# Variants of a minibinder against a bacterial deaminase domain

The target was a bacterial CMP/dCMP-type deaminase domain-containing protein.

Target sequence: MTRPEWTDYFLGLAKVVSQRSHDAQTQHGCVITDRNNRILGVGYNGFPRGLNDEKLPKTRPDKYPWMIHAERNALSNCVVRPDNGIAYVTGQSCNDCIMALWQEGVTKVFMSESHGTHLFDDKAKKIFDTFVTMSGIEIIYSQPNLSWLKQLCGVI

Starting binder sequence: NDELLDDFAQDFKRMYQFAERARRNGRYPRYSRYGDPRSPYGILGYLYDYLRNDREGFVRMLRRILQ

The two are predicted to dock like this:
């Protein structure tokens, strides 16, 4: 097996990172790199630090007000400010997350989602599209080739 | 696949060691759960340890998420 392309590697890594999530229904991961493919930070969706997770809702929709998104946690976990960085996300980033990534210096985002913002309502999609146009943040929707992960675990 | 697993583990190790050095030297990012003082490993350190100490478990986890 040849080495995976970097995009396939980091989107695959984000999927592995997502497995640390305590969310029973939705696991998301995010990897942030510099332009030299060095990992600056990783994160998964989870409850805020230090809370008693056993007392918090674990199922939809009650969990959503409590959950910190993978992108936010990856940003908080960056060892240096990710100026001109690249984020690799296991799904579609919401408006709050894409704006947070941009605010911290991320200028390119790979999202492993085939159809982009199809889960947004019309207002949220308009805001997303307007933000991307005005900021110039580069969004790439990618269906990563995960054959390297399948080879690691003997599926292929 | 052992070569790929070793390469995969090196990225975890480099990131873990970089964060640990930054934490010890007083250079803190805004907040980093990777270097959380109450966890000696953080996310990548945990995954590195998992891969080193329970490779079969790590592989079973991968199979579960890919199937």
């Amino acid at each position: 097996m040849t080495r995976p392309e970097w995009t396939d590697y980091f989107l695959g890594l984000a999927k592995v990172v997502s497995q640390r999530s305590h969310d029973a229904q939705t696991q998301h991961g995010c990897v942030i790199t510099d332009r030299n493919n060095r990992i600056l930070g990783v994160g998964y969706n989870g409850f805020p630090r230090g809370l008693n997770d056993e007392k918090l809702p674990k199922t939809r929709p009650d969990k959503y007000p409590w959950m910190i998104h993978a992108e936010r946690n990856a940003l908080s976990n960056c060892v240096v400010r990710p100026d001109n960085g690249i984020a690799y996300v296991t799904g579609q980033s919401c408006n709050d997350c894409i704006m947070a990534l941009w605010q911290e210096g991320v200028t390119k985002v790979f999202m492993s989602e085939s159809h982009g913002t199809h889960l947004f309502d019309d207002k949220a999609k308009k805001i997303f599209d307007t933000f991307v146009t005005m900021s110039g943040i580069e969004i790439i929707y990618s269906q990563p080739n995960l054959s390297w992960l399948k080879q690691l675990c003997g599926v292929i | 696949n052992d070569e790929l697993l070793d390469d995969f583990a090196q990225d975890f190790k480099r990131m873990y060691q970089f964060a640990e050095r930054a934490r010890r030297n007083g250079r803190y990012p805004r907040y980093s759960r990777y270097g959380d003082p109450r966890s000696p490993y953080g996310i990548l350190g945990y995954l590195y340890d998992y891969l080193r100490n329970d490779r079969e478990g790590f592989v079973r986890m991968l199979r579960r998420i890919l199937q």

All structures and binding outcomes here were computed, with no experimental measurement behind them.

## 1. A19K and Q67H

Ala19, on the binder's first helix, only grazed target Val79, and the terminal Gln67 had no lasting contact. The candidate modeled was A19K with Q67H, and it appeared to leave binding about the same. Lys19 brushed target Ile39, Leu40 and Gly41 without settling against them, perhaps because a flexible, charged side chain was a poor match for that nonpolar patch. The starting design remained the incumbent.

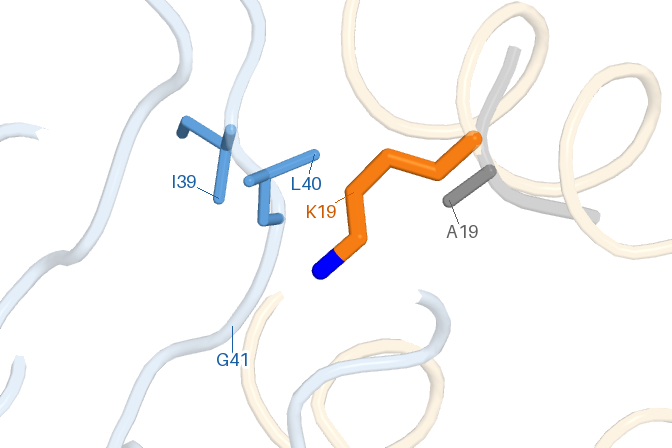
A19K near target Ile39, Leu40 and Gly41, with the old binder laid onto the new pose, the old side chain gray, the new one orange and target residues blue. These views use one predicted model apiece and draw its polar contacts as dashes; only those that persist from model to model count as bonds in the text.

## 2. D7S and F8D

On the same helix, Asp7 made no regular contact, while Phe8 lay against target Tyr9 and Trp148. The predicted consequence of D7S with F8D was that binding worsened, and the incumbent stayed. The candidate could not be placed reliably, so its contacts were unknown. Putting a carboxylate where a phenyl ring had met aromatic neighbors seemed the likelier cause, although the mutations were not tested apart.

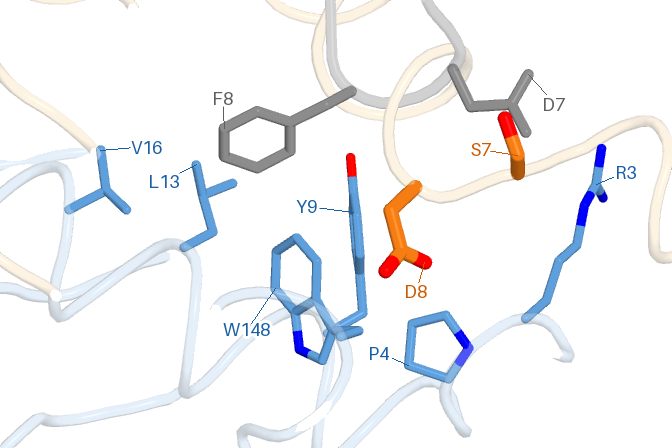
F8D and D7S laid onto the earlier design's pose, with target residues including Tyr9, Leu13 and Trp148.

## 3. Y46W and L66Q

Tyr46, on the binder's second helix, rested on target Arg20, and Leu66, on the third, sat against target Leu146, Leu149 and Lys150. When Y46W and L66Q were put into the binder, predicted affinity fell, and neither was kept. No trustworthy pose emerged. A polar amide would plausibly fit badly among those leucines, but the bulk of the new tryptophan could also have contributed.

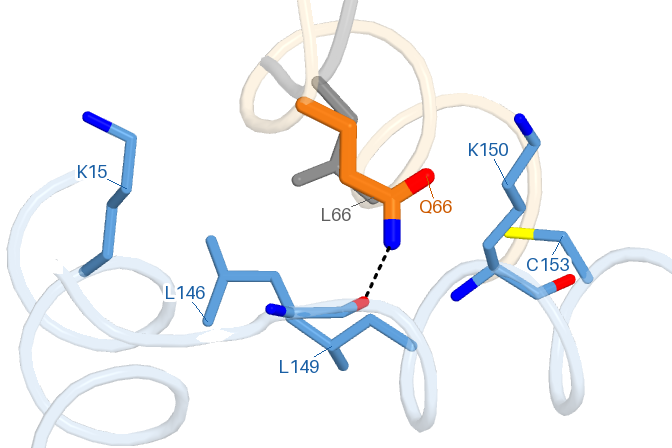
L66Q with target Lys15, Leu146, Leu149, Lys150 and Cys153.

## 4. P29G and Y31N

The binder was changed by P29G and Y31N, in the loop after its first helix. Pro29 had leaned on target Val79, and Tyr31 had skimmed target Arg49, Ser76, Asn77 and Cys78. What followed for computed binding was essentially no net effect, and the incumbent stood. Neither Gly29 nor Asn31 held a contact with the target, which suggested that the original side chains had contributed little in this design.

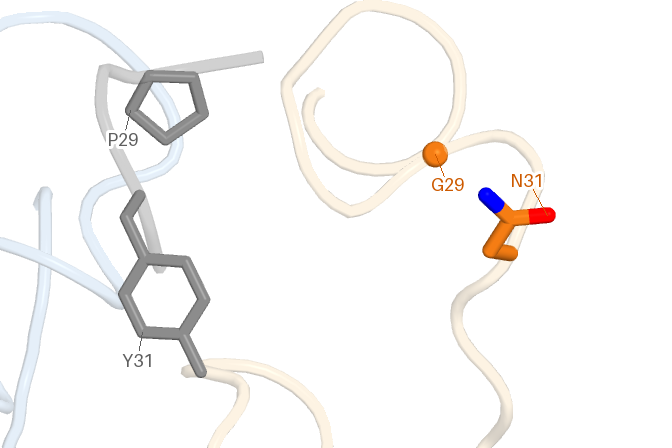
P29G and Y31N, with the old binder laid onto the new pose and no target residue near enough to draw.

## 5. Y34V

Tyr34, further along the same binder loop, had no consistent partner on the target. For the Y34V variant, the predicted strength of binding persisted. Val34 found no partner either, so the size of this side chain apparently mattered little to the interface. The mutation was not carried forward.

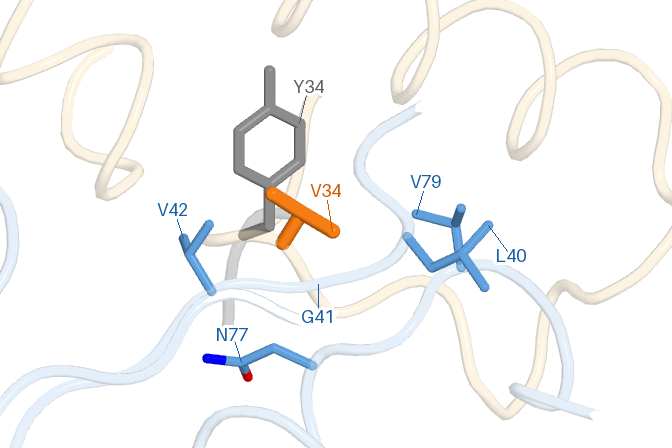
Y34V with target Leu40, Gly41, Val42, Asn77 and Val79.

## 6. M15L

Met15, on the binder's first helix, packed against target Ile39. M15L was modeled, and it appeared to leave binding largely unaffected. Leu15 met the same isoleucine, so one medium-sized hydrophobic side chain seemed to serve about as well as the other. The incumbent kept its methionine.

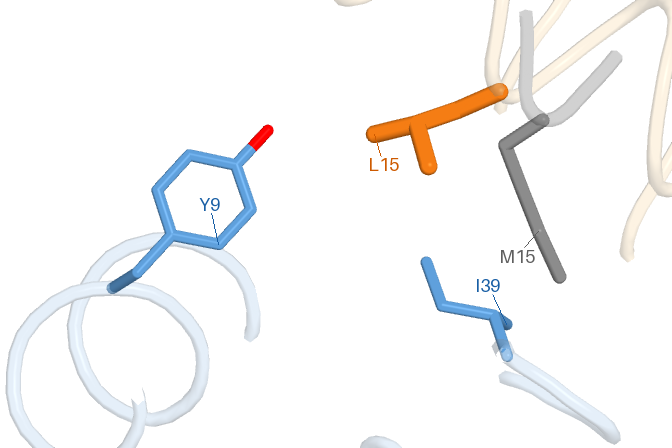
M15L beside target Tyr9 and Ile39, with the old binder laid onto the new pose.

## 7. A19F

A19F returned to the binder alanine whose methyl group only just reached target Val79. Its computed consequence was that binding improved, and this candidate became the incumbent. Phe19 lay across target Ile39, Leu40, Gly41 and Val79, where a strand and nearby loops offered a nonpolar surface. A broad, rigid ring probably buried a patch that alanine was too small to cover and lysine had only brushed.

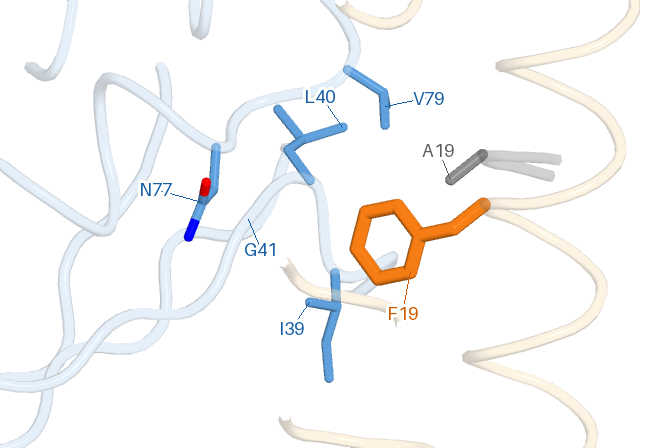
A19F with target Ile39, Leu40, Gly41, Asn77 and Val79.

## 8. D7I and F19W

In the incumbent, Asp7 made a glancing contact with target Met1, and Phe19 covered target Ile39, Leu40, Gly41 and Val79. When D7I and F19W went into the binder, predicted affinity fell sharply, and both were dropped. The model gave no dependable pose to inspect. The larger indole may have overfilled a site that suited phenylalanine, though a cost from replacing the charged Asp7 with isoleucine could not be excluded.

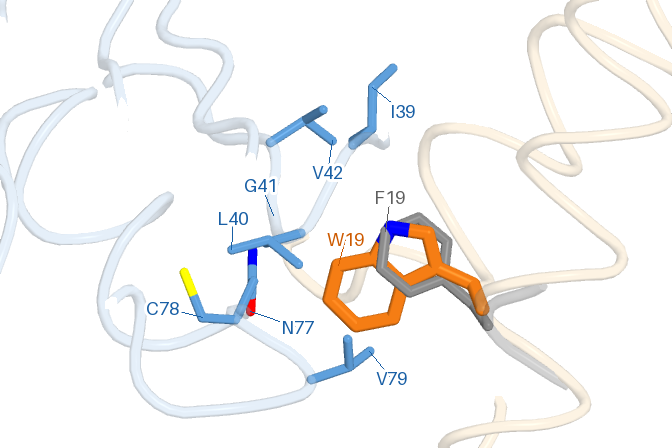
F19W among target residues including Ile39, Leu40, Gly41 and Val79.

## 9. D11V

The binder was changed by D11V, at a first-helix aspartate that had hydrogen-bonded to target Tyr9. What followed for predicted binding was severe impairment, so Asp11 stayed. The complex no longer had a well-defined arrangement. A valine side chain cannot form that hydrogen bond, and its branching near the backbone is unfavorable in a helix. Either effect could have mattered, but here the loss could be traced to a single position.

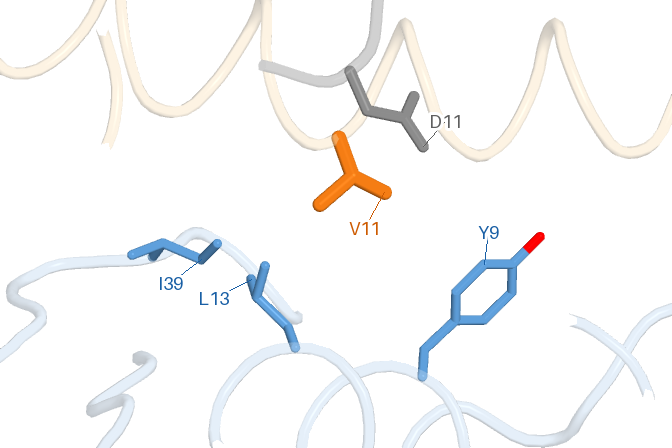
D11V with target Tyr9, Leu13 and Ile39.

## 10. I43L and R63I

Ile43, on the binder's second helix, nestled against target Val17, Val42 and Tyr44. Arg63, on the third, hydrogen-bonded to the backbone of target Cys153 and lay against that residue and Val155. For the I43L and R63I variant, the modeled strength of binding shrank, and the incumbent was retained.

Leu43 kept the old partners and added target Arg20. Ile63 still touched Cys153 but lacked the hydrogen bond and the Val155 contact, and binder Leu47 came away from target Val17. The missing hydrogen bond was a plausible cause, as was altered packing along the second helix, and this candidate could not distinguish them.

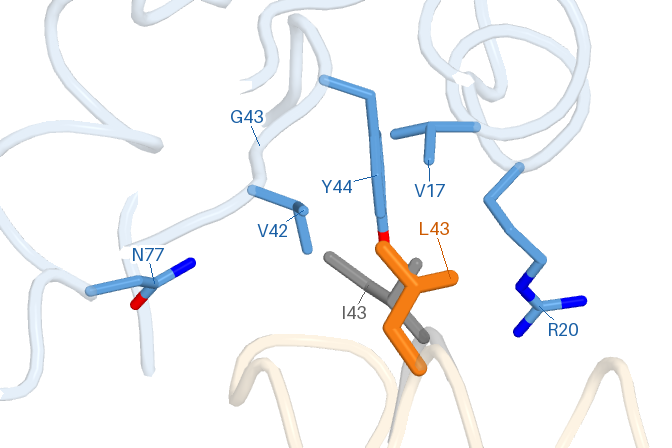
I43L among target residues including Val17, Arg20, Val42 and Tyr44.

## 11. R23Y and P40S

Arg23, on the binder's first helix, had no stable target contact, while Pro40, early in the second, rested against target Val42 and Asn77. R23Y and P40S were modeled together, and they appeared to enhance binding greatly. Both passed into the new incumbent.

Tyr23 also stayed out of contact, but Ser40 hydrogen-bonded to the backbone of target Val42 and Asn77. A small hydroxyl-bearing residue can satisfy main-chain groups that proline merely covers. That made P40S the more likely source of the gain, though an indirect contribution from R23Y remained possible.

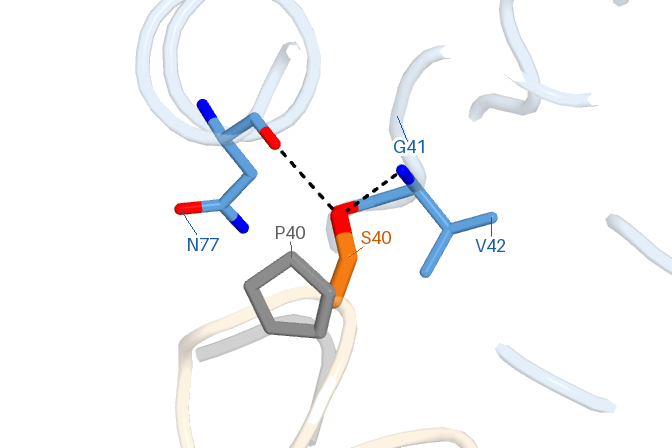
P40S beside target Gly41, Val42 and Asn77.

## 12. F18Y and V59I

Phe18, on the binder's first helix, contacted target Val79, and Val59, on the third, contacted target Cys153. The predicted consequence of F18Y with V59I was that binding held, leaving the incumbent in place. Tyr18 reached target Arg38 as well as Val79, Ile59 stayed on Cys153, and binder Phe8 picked up packing against target Tyr9. These conservative mutations presumably preserved what mattered, and the added contacts brought no clear benefit.

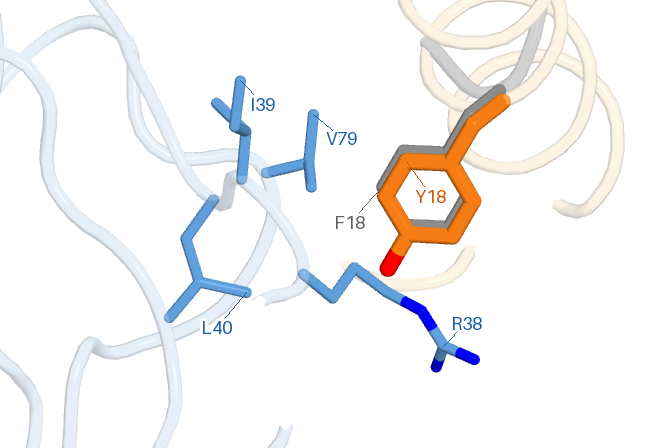
F18Y with target Arg38, Ile39, Leu40 and Val79.

## 13. D36Q and Y46K

Asp36, in the binder's long loop, lightly touched target Arg49, and binder Tyr46 lay on target Arg20. When D36Q and Y46K were introduced, computed affinity held, and neither was adopted. Gln36 remained at the fringe of Arg49, Lys46 packed against Arg20, and binder Leu47 gained contact with that arginine too. Lysine's tolerance of a like-charged neighbor hinted that its hydrocarbon stem could stand in for the ring.

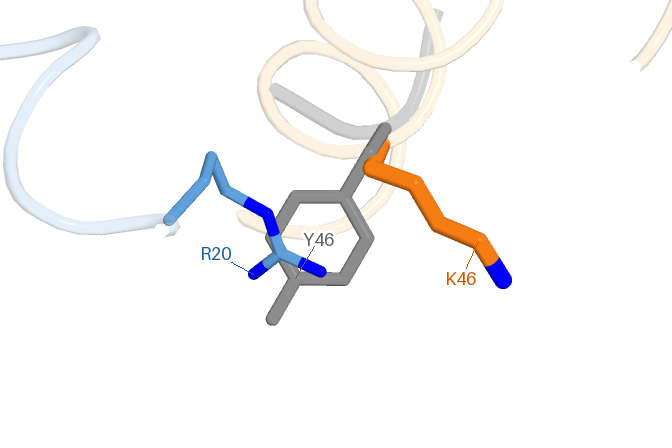
Y46K beside target Arg20.

## 14. F12L and N25R

The binder's first helix was changed by F12L and N25R. Phe12 had pressed against target Leu13, and Asn25 had made no persistent contact. What followed for predicted binding was enhancement, and the candidate became the incumbent.

Leu12 only grazed Leu13, and Arg25 did not engage the target. Binder Phe8 gained packing against target Tyr9, but that had also happened in candidate 12 without benefit. The contacts therefore did not explain the result, and neither mutation could be credited alone.

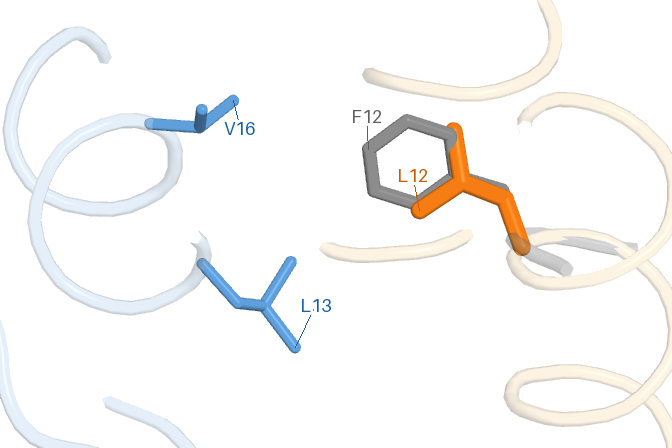
F12L with target Leu13 and Val16.

## 15. L66F

Binder Leu66 still sat against target Leu146, Leu149 and Lys150. For the L66F variant, the expected strength of binding persisted, and the incumbent kept its leucine. Phe66 retained those partners and added target Cys153. Elsewhere, binder Phe8 and Leu62 gained contact with target Leu13 and Val16, respectively, while binder Leu47 lost target Val17. The site seemed to accept either hydrophobic side chain, with no reward for extra size.

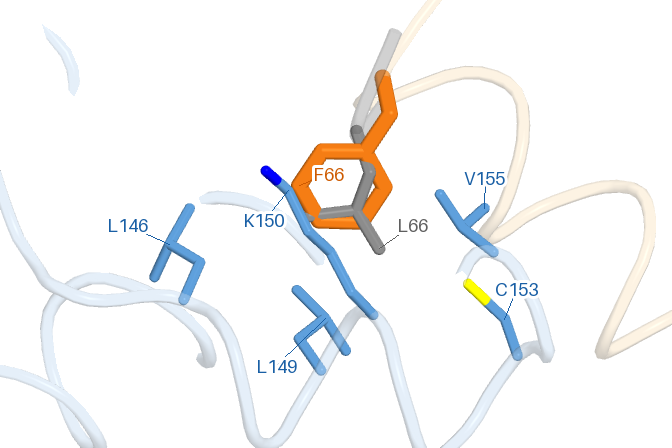
L66F with target Leu146, Leu149, Lys150, Cys153 and Val155.

## 16. F18D and Y46L

The incumbent's Phe18 lay against target Arg38 and Val79, and its Tyr46 against target Arg20. F18D with Y46L was modeled, and it appeared to leave binding about unchanged, so neither was kept. Asp18 had no lasting contact, whereas Leu46 stayed on Arg20 and was joined there by binder Leu47. The ring at position 18 was probably dispensable, unless the new packing around Arg20 had offset its loss.

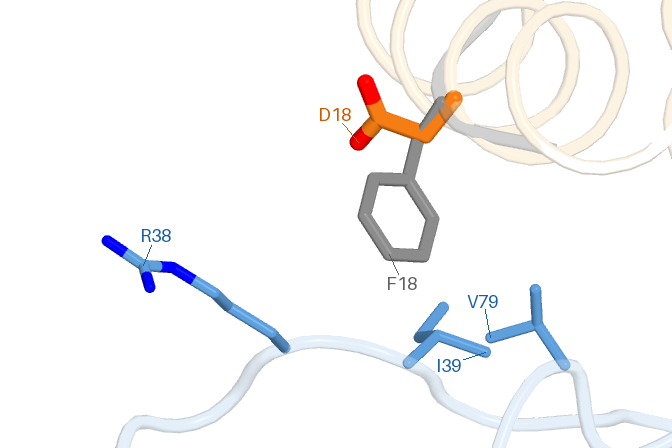
F18D with target Arg38, Ile39 and Val79.

## The best design and what the predictions favored

Candidate 14 was the best design overall, with far better predicted binding than the start and a confidently modeled interface. It carried F12L, A19F, R23Y, N25R and P40S.

Final binder sequence: NDELLDDFAQDLKRMYQFFERAYRRGRYPRYSRYGDPRSSYGILGYLYDYLRNDREGFVRMLRRILQ

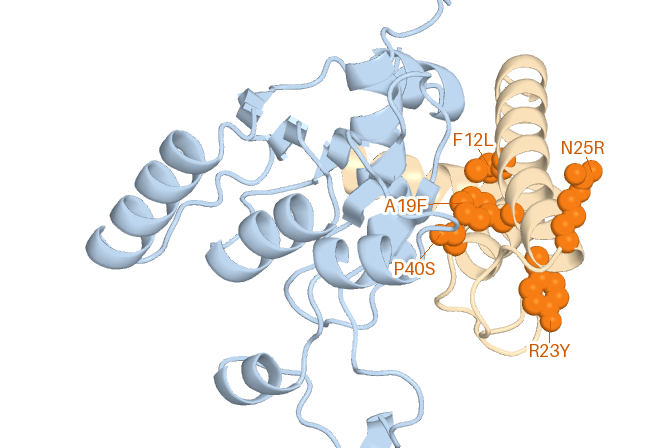
The whole final complex, with the target pale blue, the binder pale orange and side chains that differ from the start as orange spheres.

Along the binder's first helix, the predictions favored phenylalanine at position 19, covering target Ile39, Leu40, Gly41 and Val79, and aspartate at 11, hydrogen-bonded to target Tyr9. Both preferences rested on single mutations. Paired mutations also pointed to an aromatic ring at 8, against target Tyr9 and Trp148. Leu12 with Arg25 was favored for reasons that remained unclear.

On the other helices, where the supporting evidence came from pairs, the favored binder had Ser40 and Arg63 hydrogen-bonding to the target backbone, Ile43 against target Val17, Val42 and Tyr44, and leucine or phenylalanine at 66 against target Leu146 and Leu149. In the loop, binder Arg38 ended up bonded to the target backbone and salt-bridged to target Asp53, though its importance was never tested. Binder positions 15, 18, 29, 31, 34, 36 and 59 tolerated the replacements tried, and 46 accepted lysine or leucine.

The predictions argued most directly against valine at 11. With less certainty, they disfavored aspartate at 8, tryptophan at 19, glutamine at 66 and the combination of I43L with R63I. Overall, they favored hydrophobic side chains sized to the target's nonpolar patches, with polar groups placed to reach its Tyr9 and exposed backbone.